# Reading an antibody interface on a DUF3828 domain

The surface covered by this binder combines a stretch of helix, neighboring beta strands and short loops, and it mixes charged, polar and aromatic side chains. It belongs to the target, a DUF3828 domain-containing protein from Streptosporangiaceae, and the sequence may represent just one domain.

Target sequence: MATEQATRPHDLIVQTYSAYWPVLAEAGRSSPEKARELLQPYVRGGYLDHLVNGVRDMVAQGREPFGQAVPRIKEVRVSGTYAEVTDCLDMSGAAMADRRTHRLLPETADDKTTTTVTAALERSHDGRWRLTDLSMKGTTCTSPSR

The binder is an antibody Fv, with heavy and light variable domains.

Starting design: VH: EVQLQESGPSLVKPSQTLSLTCSVTGDSINYRIWSWIRKFPGNKLEYMGYISSSGGTYYHPSLKSRISITRDTSKNQYYLQLNSVTTEDTATYYCARERLDYWGQGTSVTVSS VL: DIVLTQSPATLSVTPGDSVSLSCRASQSIDNNLHWYQQKSHESPRLLIKYVPLSVSGIPSRFSGSGSGTDFTLSINSVETEDFGMYFCQQVYGNLYTFGGGTKLEIK

Predicted starting complex, target first:
């Protein structure tokens, strides 16, 4: 198979998926309306609605993300305008904080370190790749060397 | 784990309305597309239609005049209603998630006098 | 409407044989084709998505190829648990359609 021209689908997909995680954390510290604006370049469809509802729930609970999860991508598969990322997500730097005080909630900080993630992405008509689904298997995994 | 389960009558008389329920656990019906598919005697599959995260629906053109797909997000259930059934509607009915990666077990429905 | 034509309708084989099942679309659907297996008394099981992508948990003896209008599901060294129905499905348009199926049966 020919390697893609310069801005290869693989690179664009990695860029979207990798940037999604810090944007997700920022969205979680925002209002639901701002969260939608922040996430819209990275996520589409019903999954976007799902994430915004998650922010709404965190607001109601008085919680927000502290830190963020860090992706350790294992594989990217592409077929046409569909792509799938397999990732060993490093959760060791992710926790929750009190939304008013921004203080870490200590009971949320001792989570296990990794989990396997599979994300689906599709290329939109504007040429951007966006997440349409994400699932976690709940099993720990071994992160690839950087 | 995502699970879908169909429920409803196994026998329906001609001209009546077939009503089925899909109960979903392990996922929310609020953000994905949720489908109904049926398999006729003779192993032919027909995609009947879906309900989207926004509540919008899409139906197979041949069924559009008599099919309705609805949901109750508080119960995490969605429903199939097929009006004016005939013996040709005898089939196994399945509910399935968006990319058809999770299917219910199927429920056999016979339309007979 | 996009019509999918599967052939053959029935394929009789001995375990250990390698086989190919055909699905032809009435118009180009690029890579927007899925393959399913359905054994007796079971729900369909997704084997291949967006040809040629494999599905986690599916044995590697199953593979998909093709694009556009002509697609093939290949099964290398058929096992006894592989007998059953195989369906292709297009996901190119809003209305998904299925092929008529191929029955894989023991010779």
């Amino acid at each position: 198979m020919a390697t893609e021209q310069a801005t290869r689908p693989h690179d664009l997909i990695v860029q979207t998926y990798s940037a999604y995680w810090p944007v997700l954390a920022e969205a979680g510290r925002s209002s639901p309306e701002k969260a939608r604006e922040l996430l819209q370049p990275y996520v589409r469809g019903g999954y976007l609605d799902h994430l915004v509802n998650g922010v709404r729930d965190m607001v109601a609970q008085g919680r927000e993300p502290f830190g963020q999860a860090v992706p350790r991508i294992k594989e990217v598969r592409v077929s046409g305008t569909y792509a799938e990322v397999t990732d060993c997500l490093d959760m060791s730097g992710a926790a929750m904080a009190d939304r008013r005080t921004h203080r870490l909630l200590p009971e949320t900080a001792d989570d296990k370190t990794t989990t396997t993630v599979t994300a689906a992405l599709e290329r939109s008509h504007d040429g951007r790749w966006r997440l349409t689904d994400l699932s976690m298997k709940g099993t720990t995994c071994t992160s690839p060397s950087r | 784990e995502v699970q879908l389960q169909e429920s409803g009558p196994s026998l329906v008389k001609p001209s009546q309305t077939l009503s089925l329920t899909c109960s979903v656990t392990g996922d929310s019906i609020n953000y994905r597309i949720w489908s109904w598919i049926r398999k006729f005697p003779g192993n032919k599959l027909e995609y009947m239609g879906y309900i989207s995260s926004s509540g919008g629906t899409y139906y197979h053109p041949s069924l559009k005049s008599r099919i309705s797909i609805t949901r109750d997000t508080s119960k995490n259930q969605y429903y199939l209603q097929l009006n004016s059934v005939t013996t040709e509607d005898t089939a196994t009915y399945y509910c399935a998630r968006e990319r058809l990666d999770y299917w219910g077990q199927g429920t056999s429905v016979t339309v007979s006098s | 409407d996009i019509v999918l034509t599967q052939s053959p309708a029935t394929l009789s084989v001995t375990p250990g044989d390698s086989v190919s099942l055909s699905c032809r679309a009435s118009q180009s659907i690029d890579n927007n084709l899925h393959w399913y297996q359905q054994k007796s008394h079971e729900s369909p099981r997704l084997l291949i998505k967006y040809v040629p992508l494999s599905v986690s948990g599916i044995p590697s003896r199953f593979s998909g190829s093709g694009s556009g209008t002509d697609f093939t599901l290949s099964i290398n060294s058929v096992e006894t648990e592989d007998f059953g129905m195989y369906f292709c499905q297009q996901v190119y348009g809003n209305l998904y359609t299925f092929g008529g199926g191929t029955k894989l049966e023991i010779k």

Numbering runs sequentially along each chain and follows no antibody scheme. Every structure and every change in binding here comes from computation, with nothing measured. Each trial makes replacements in the template, meaning the best design so far, and is compared with it.

## Heavy CDR-H1 and the light-chain loops

In trial 1, heavy Arg32Tyr appears in the model to leave the binder far worse at binding the target. In the template, this CDR-H1 arginine forms a salt bridge with target Asp133, on a strand. The variant cannot be placed reliably on the target. Tyrosine can donate a hydrogen bond but has no positive charge, which suggests that the charge pairing matters.

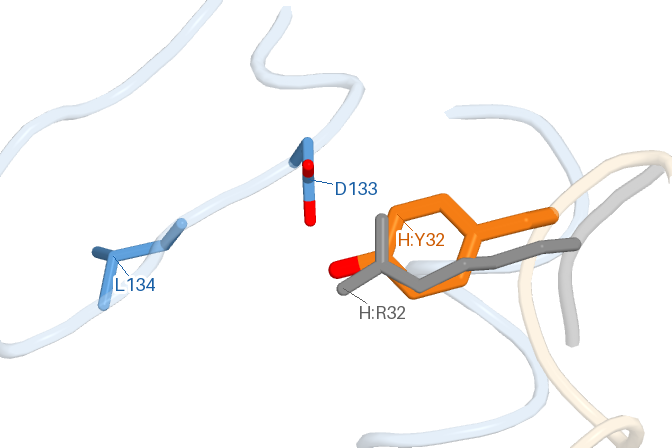
Heavy Arg32Tyr is overlaid on the template's pose near target Asp133 and Leu134, with the old side chain gray, the new one orange and target residues blue. Each close-up shows one of several predicted models, with close polar atoms joined by dashes; the text counts only contacts that most of the models share.

Trial 2, heavy Arg32Asn + light Pro52His, likely loses to the template on binding by a wide margin. Short, neutral asparagine gives up the same salt bridge, while histidine replaces a CDR-L2 proline that only grazes target Ser79. No dependable pose emerges. Losing the arginine could explain this, as in trial 1, so the histidine's effect remains unknown.

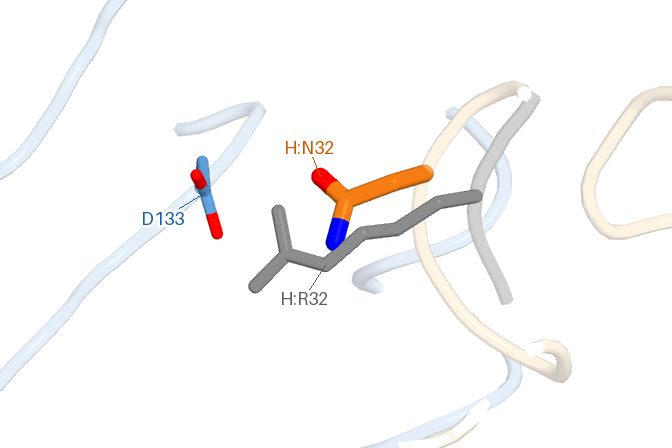
Heavy Arg32Asn is shown on the template's pose beside target Asp133.

For trial 3, light Tyr50Lys + Pro52Arg + Leu53Ala, predicted binding is much weaker than the template's. Light Tyr50 normally packs against target Tyr82 and makes a backbone hydrogen bond with Ser79, while light Leu53 rests on target Arg77, Ser79 and Tyr82. The replacements strip away packing surface and add positive charge near target Arg77. Either could explain why the variant finds no convincing position.

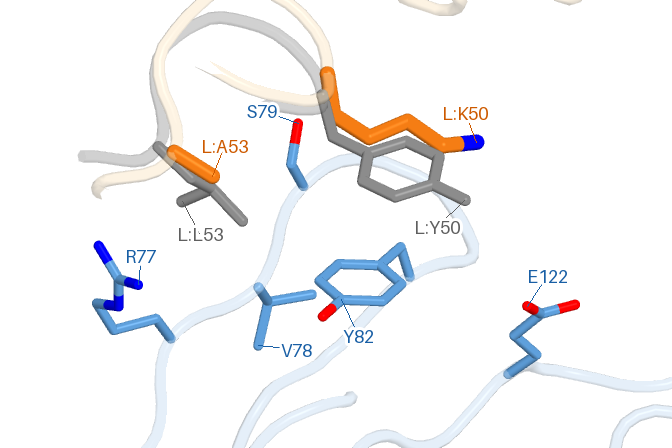
Light Tyr50Lys and Leu53Ala are overlaid on the template's pose, with target Arg77, Ser79 and Tyr82 among the residues drawn.

In trial 4, light Asn31Asp + Val51Ile + Val55Ala appears to make the modelled binder much poorer at binding. In the template, light Asn31 of CDR-L1 lies against target Ser79, light Val51 makes a backbone hydrogen bond to that serine, and light Val55 has no steady contact. The variant's placement is uncertain. A new charge or extra bulk beside Ser79 might be responsible, but this trial cannot separate them.

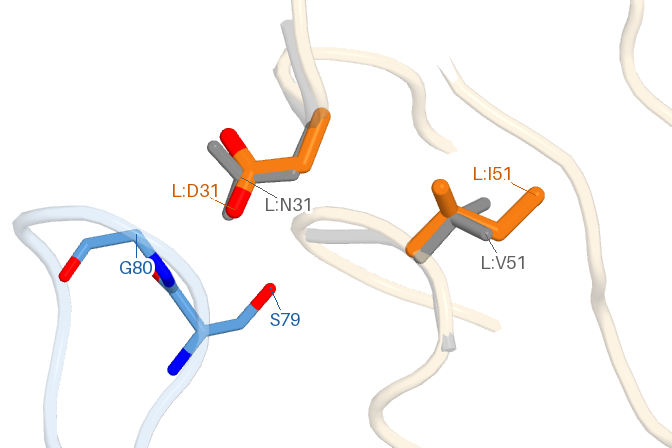
Light Asn31Asp and Val51Ile are shown on the template's pose near target Ser79 and Gly80.

## The margins of the contact surface

Trial 5, heavy Leu100Asn + light Leu33Phe, likely ties with the template on binding. Neither position, in CDR-H3 and CDR-L1 respectively, holds a steady target contact before or after. Light Asn31 stops packing against target Ser79 at no apparent net cost, so that contact may be dispensable. The template stays unchanged.

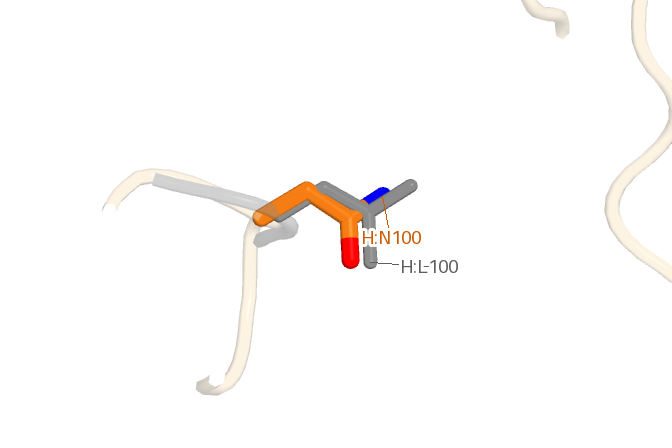
Heavy Leu100Asn is shown with no target residue close enough to draw.

For trial 6, light Asn32Lys, predicted binding is stronger than the template's. The CDR-L1 asparagine has no steady contact, whereas the longer lysine just reaches target Thr81 in a loop. Elsewhere, heavy Tyr31 loses its packing on target Gly46, and light Ser54 loses a hydrogen bond to target Arg77 while keeping the backbone one. These contacts do not readily explain the gain, although a positive charge may suit the acidic groups nearby. Light Lys32 enters the template.

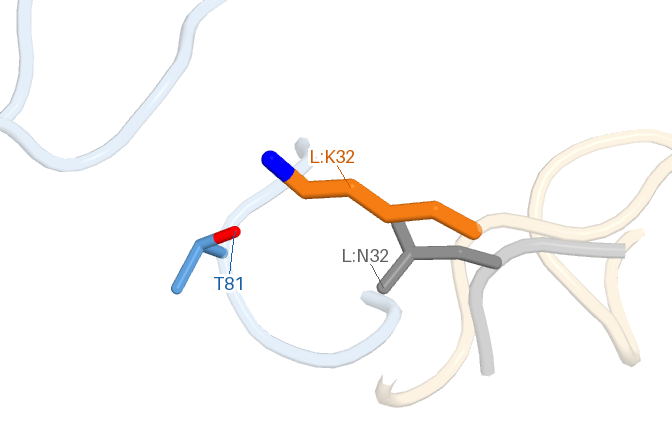
Light Asn32Lys is shown beside target Thr81.

## The target's helix and strands

In trial 7, heavy Ser53Gln + light Leu53Val + light Ser54Tyr appears to leave modelled binding far worse. Heavy Ser53, in CDR-H2, brushes target Gly46 and Asp49 on the helix. Light Leu53 lies across the strand surface, and light Ser54 makes the backbone hydrogen bond to target Arg77. The variant has no trustworthy pose. Shortening the leucine while enlarging its neighbor may spoil the fit of CDR-L2, though the glutamine could also contribute.

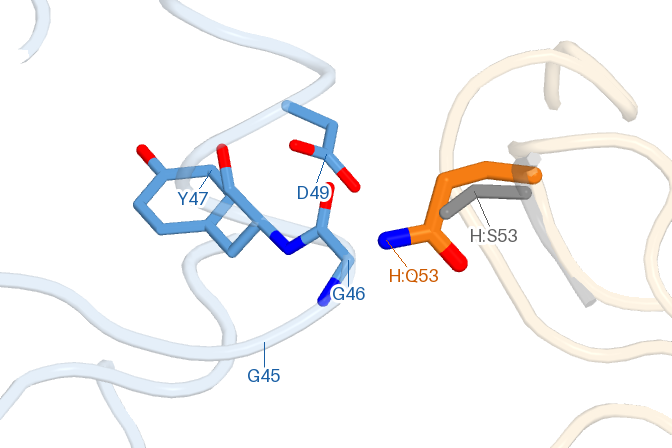
Heavy Ser53Gln is overlaid on the template's pose near target Gly45, Gly46, Tyr47 and Asp49.

Trial 8, heavy Tyr31Gly + Ser53Gly + Arg99Lys, likely loses to the template on binding. Heavy Tyr31 packs against target Tyr47 and His50 and hydrogen-bonds to Asp133, but glycine retains only a faint touch on His50. Heavy Gly53 trades the serine's light contacts for a similarly slight one with target Asn53.

In CDR-H3, heavy Lys99 keeps the hydrogen bond to target Thr132 but loses the salt bridge with Glu122. Conserving charge need not conserve a contact, since lysine is shorter than arginine and lacks its broad guanidinium group. Both the missing ring and the missing bridge plausibly cost binding.

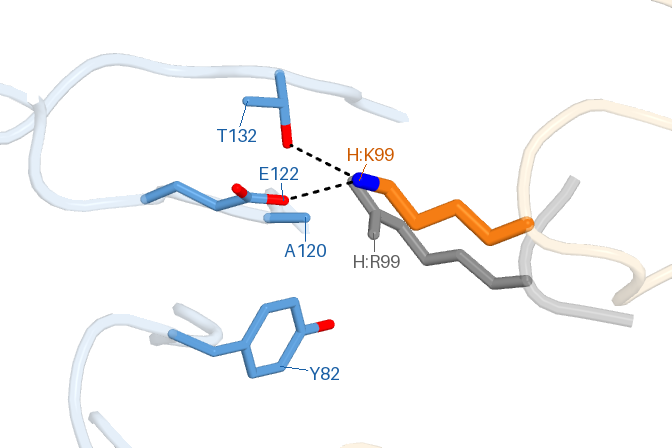
Heavy Arg99Lys is shown with target Tyr82, Ala120, Glu122 and Thr132.

For trial 9, light Leu53His, computed binding falls far below the template's. This single replacement tests the leucine that packs against target Arg77, Ser79 and Tyr82, and without it the model cannot settle on a pose. Histidine is flat and polar, so the site seems to prefer leucine's shape and hydrocarbon surface. That inference also fits the earlier variants containing alanine and valine here.

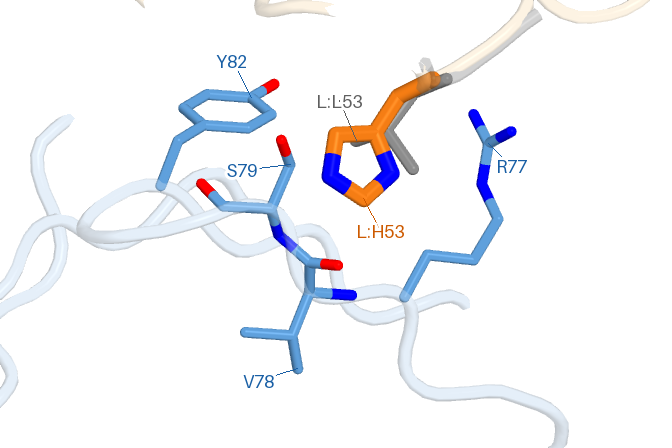
Light Leu53His is laid over the template's pose beside target Arg77, Val78, Ser79 and Tyr82.

In trial 10, heavy Ile33Thr + heavy Ser53Tyr + light Val55Ala appears to make the modelled binder better at binding the target. Heavy position 33 and light position 55 lack steady contacts both before and after. Where heavy Ser53 only skims the helix, tyrosine packs against target Gly45, Gly46 and Asp49. Glycines leave backbone exposed, offering a surface on which a ring can lie. This is an appealing explanation, but no variant isolates it. All three replacements join the template.

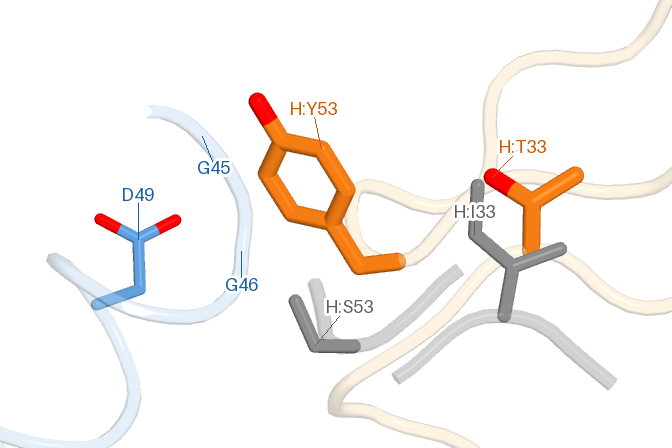
Heavy Ser53Tyr and Ile33Thr are shown with target Gly45, Gly46 and Asp49.

## The target's Gly80 loop and its neighbors

Trial 11, light Asn31Asp, likely loses heavily to the template on binding. The asparagine lightly touches target Ser79 and Gly80. Aspartate instead packs against Thr81 and hydrogen-bonds to it, including its backbone, and the binder shifts. Light Lys32 gains hydrogen bonds to target Thr81 and the backbone of Arg123, plus a salt bridge with Glu122.

Meanwhile, heavy Arg99 loses its own bridge to Glu122, and heavy Tyr53 lifts off target Gly45 and Gly46. Attractive local contacts seem to come at the expense of the wider interface.

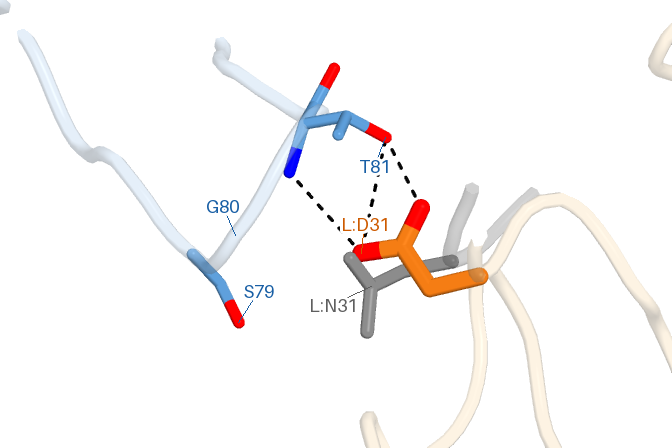
Light Asn31Asp is shown near target Ser79, Gly80 and Thr81, with the old binder laid onto the new pose.

For trial 12, heavy Arg99Leu + light Tyr50Ile + light Val51Thr, predicted binding is much weaker than the template's. Leucine cannot reproduce the arginine's salt bridge to target Glu122 or its side-chain hydrogen bonding. Isoleucine removes the ring lying against target Tyr82, and both light-chain replacements alter residues that make backbone hydrogen bonds with Ser79. No credible pose results, and the loss cannot be assigned to one change.

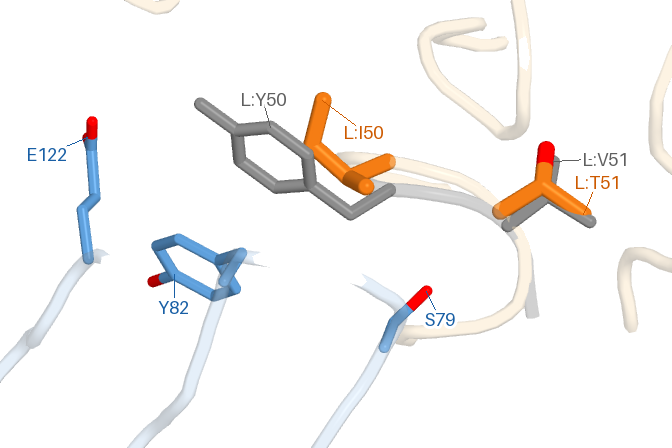
Light Tyr50Ile and Val51Thr are overlaid on the template's pose near target Ser79, Tyr82 and Glu122.

In trial 13, light Tyr50Phe + Pro52Gly + Leu53Lys appears to leave the modelled binder far less able to bind, and its placement is unresolved. Phenylalanine preserves the ring that meets target Tyr82, but glycine may loosen the loop beside Ser79, and lysine puts a charge where leucine packs against Arg77. Given trial 9, losing the leucine could be enough, so this says little about the tyrosine's hydroxyl.

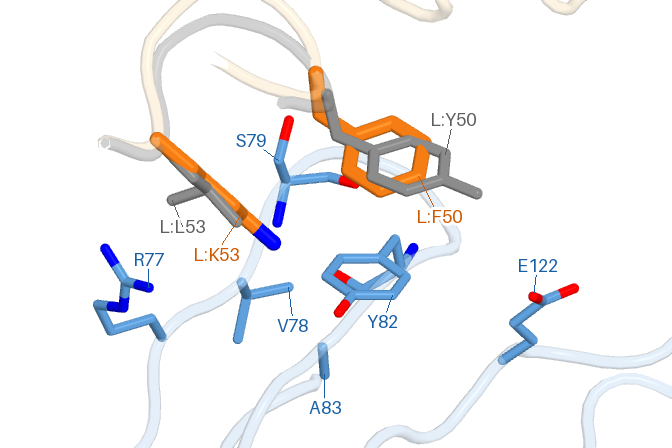
Light Leu53Lys and Tyr50Phe are shown on the template's pose, with target Arg77, Ser79 and Tyr82 among the residues drawn.

## The CDR-H1, CDR-H2 and CDR-L1 rim

Trial 14, heavy Asn30Gln + Ser54Asp, likely beats the template on binding. Neither position contacts the target steadily, before or after. The difference appears at heavy Tyr31, which gives up packing on target Tyr47 and its hydrogen bond to Asp133. It now packs against target Asp49 and Asn53 and hydrogen-bonds to the latter. The pair may act indirectly, by adjusting how the loops present this ring to the helix. Both are carried forward.

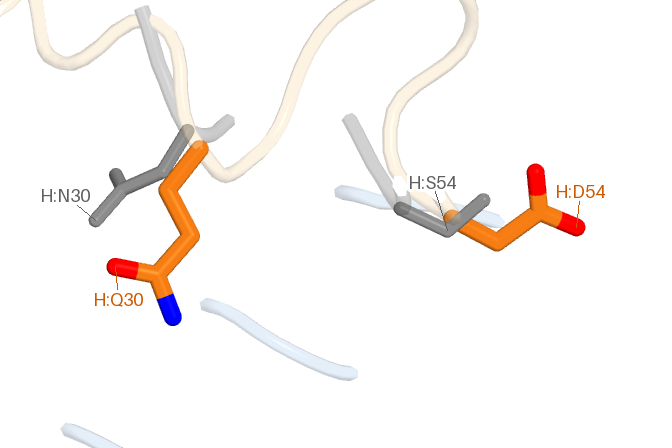
Heavy Asn30Gln and Ser54Asp are shown with no target residue near enough to draw.

For trial 15, light Asn31Asp on this updated template, predicted binding is much weaker. The asparagine again just brushes target Ser79 and Gly80, but this time the aspartate variant yields no reliable pose. Because the two side chains are similar in size, the repeated result points to negative charge, or the loss of the amide donor, as the problem.

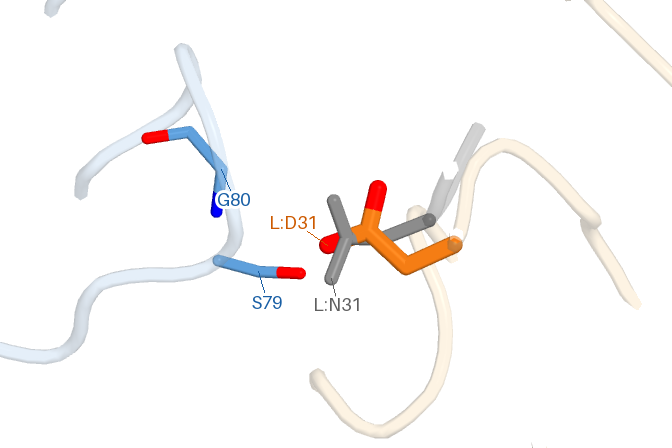
Light Asn31Asp is overlaid on the template's pose beside target Ser79 and Gly80.

## The whole interface

The best design overall comes from trial 14 and carries heavy Asn30Gln + Ile33Thr + Ser53Tyr + Ser54Asp with light Asn32Lys + Val55Ala. It is predicted to bind far better than the starting design, although confidence in its modelled interface is only moderate.

Final design: VH: EVQLQESGPSLVKPSQTLSLTCSVTGDSIQYRTWSWIRKFPGNKLEYMGYISYDGGTYYHPSLKSRISITRDTSKNQYYLQLNSVTTEDTATYYCARERLDYWGQGTSVTVSS VL: DIVLTQSPATLSVTPGDSVSLSCRASQSIDNKLHWYQQKSHESPRLLIKYVPLSASGIPSRFSGSGSGTDFTLSINSVETEDFGMYFCQQVYGNLYTFGGGTKLEIK

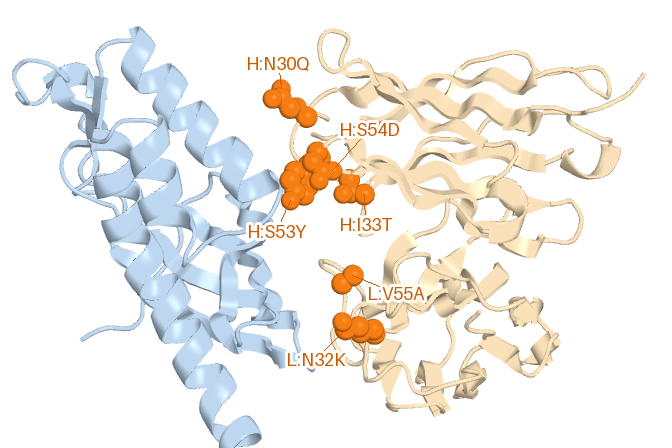
The final complex is shown with the target pale blue, the binder pale orange and the side chains that differ from the start as orange spheres.

On the target's acidic strand residues, the predictions favor arginines: heavy Arg32 for Asp133, and heavy Arg99 for Glu122 and Thr132. Light framework Lys49 also pairs with target Glu84, despite lying near the like charge of Arg77, but it is never varied. On the helix, they favor aromatic rings, with heavy Tyr31 against target Asp49, His50 and Asn53, and heavy Tyr53 over Gly45 and Gly46.

Along the target's Arg77 to Tyr82 stretch, they favor keeping CDR-L2 as it starts from light Tyr50 to Ser54. That preserves the backbone hydrogen bonds, the ring against target Tyr82 and, best supported, the nonpolar packing of light Leu53. In CDR-L1, they favor neutral asparagine at light 31 and lysine at light 32.

The clearest things to avoid are a neutral residue at heavy 32, histidine at light 53 and aspartate at light 31. The predicted gains all come from replacing residues with little or no target contact while leaving the established anchors in place.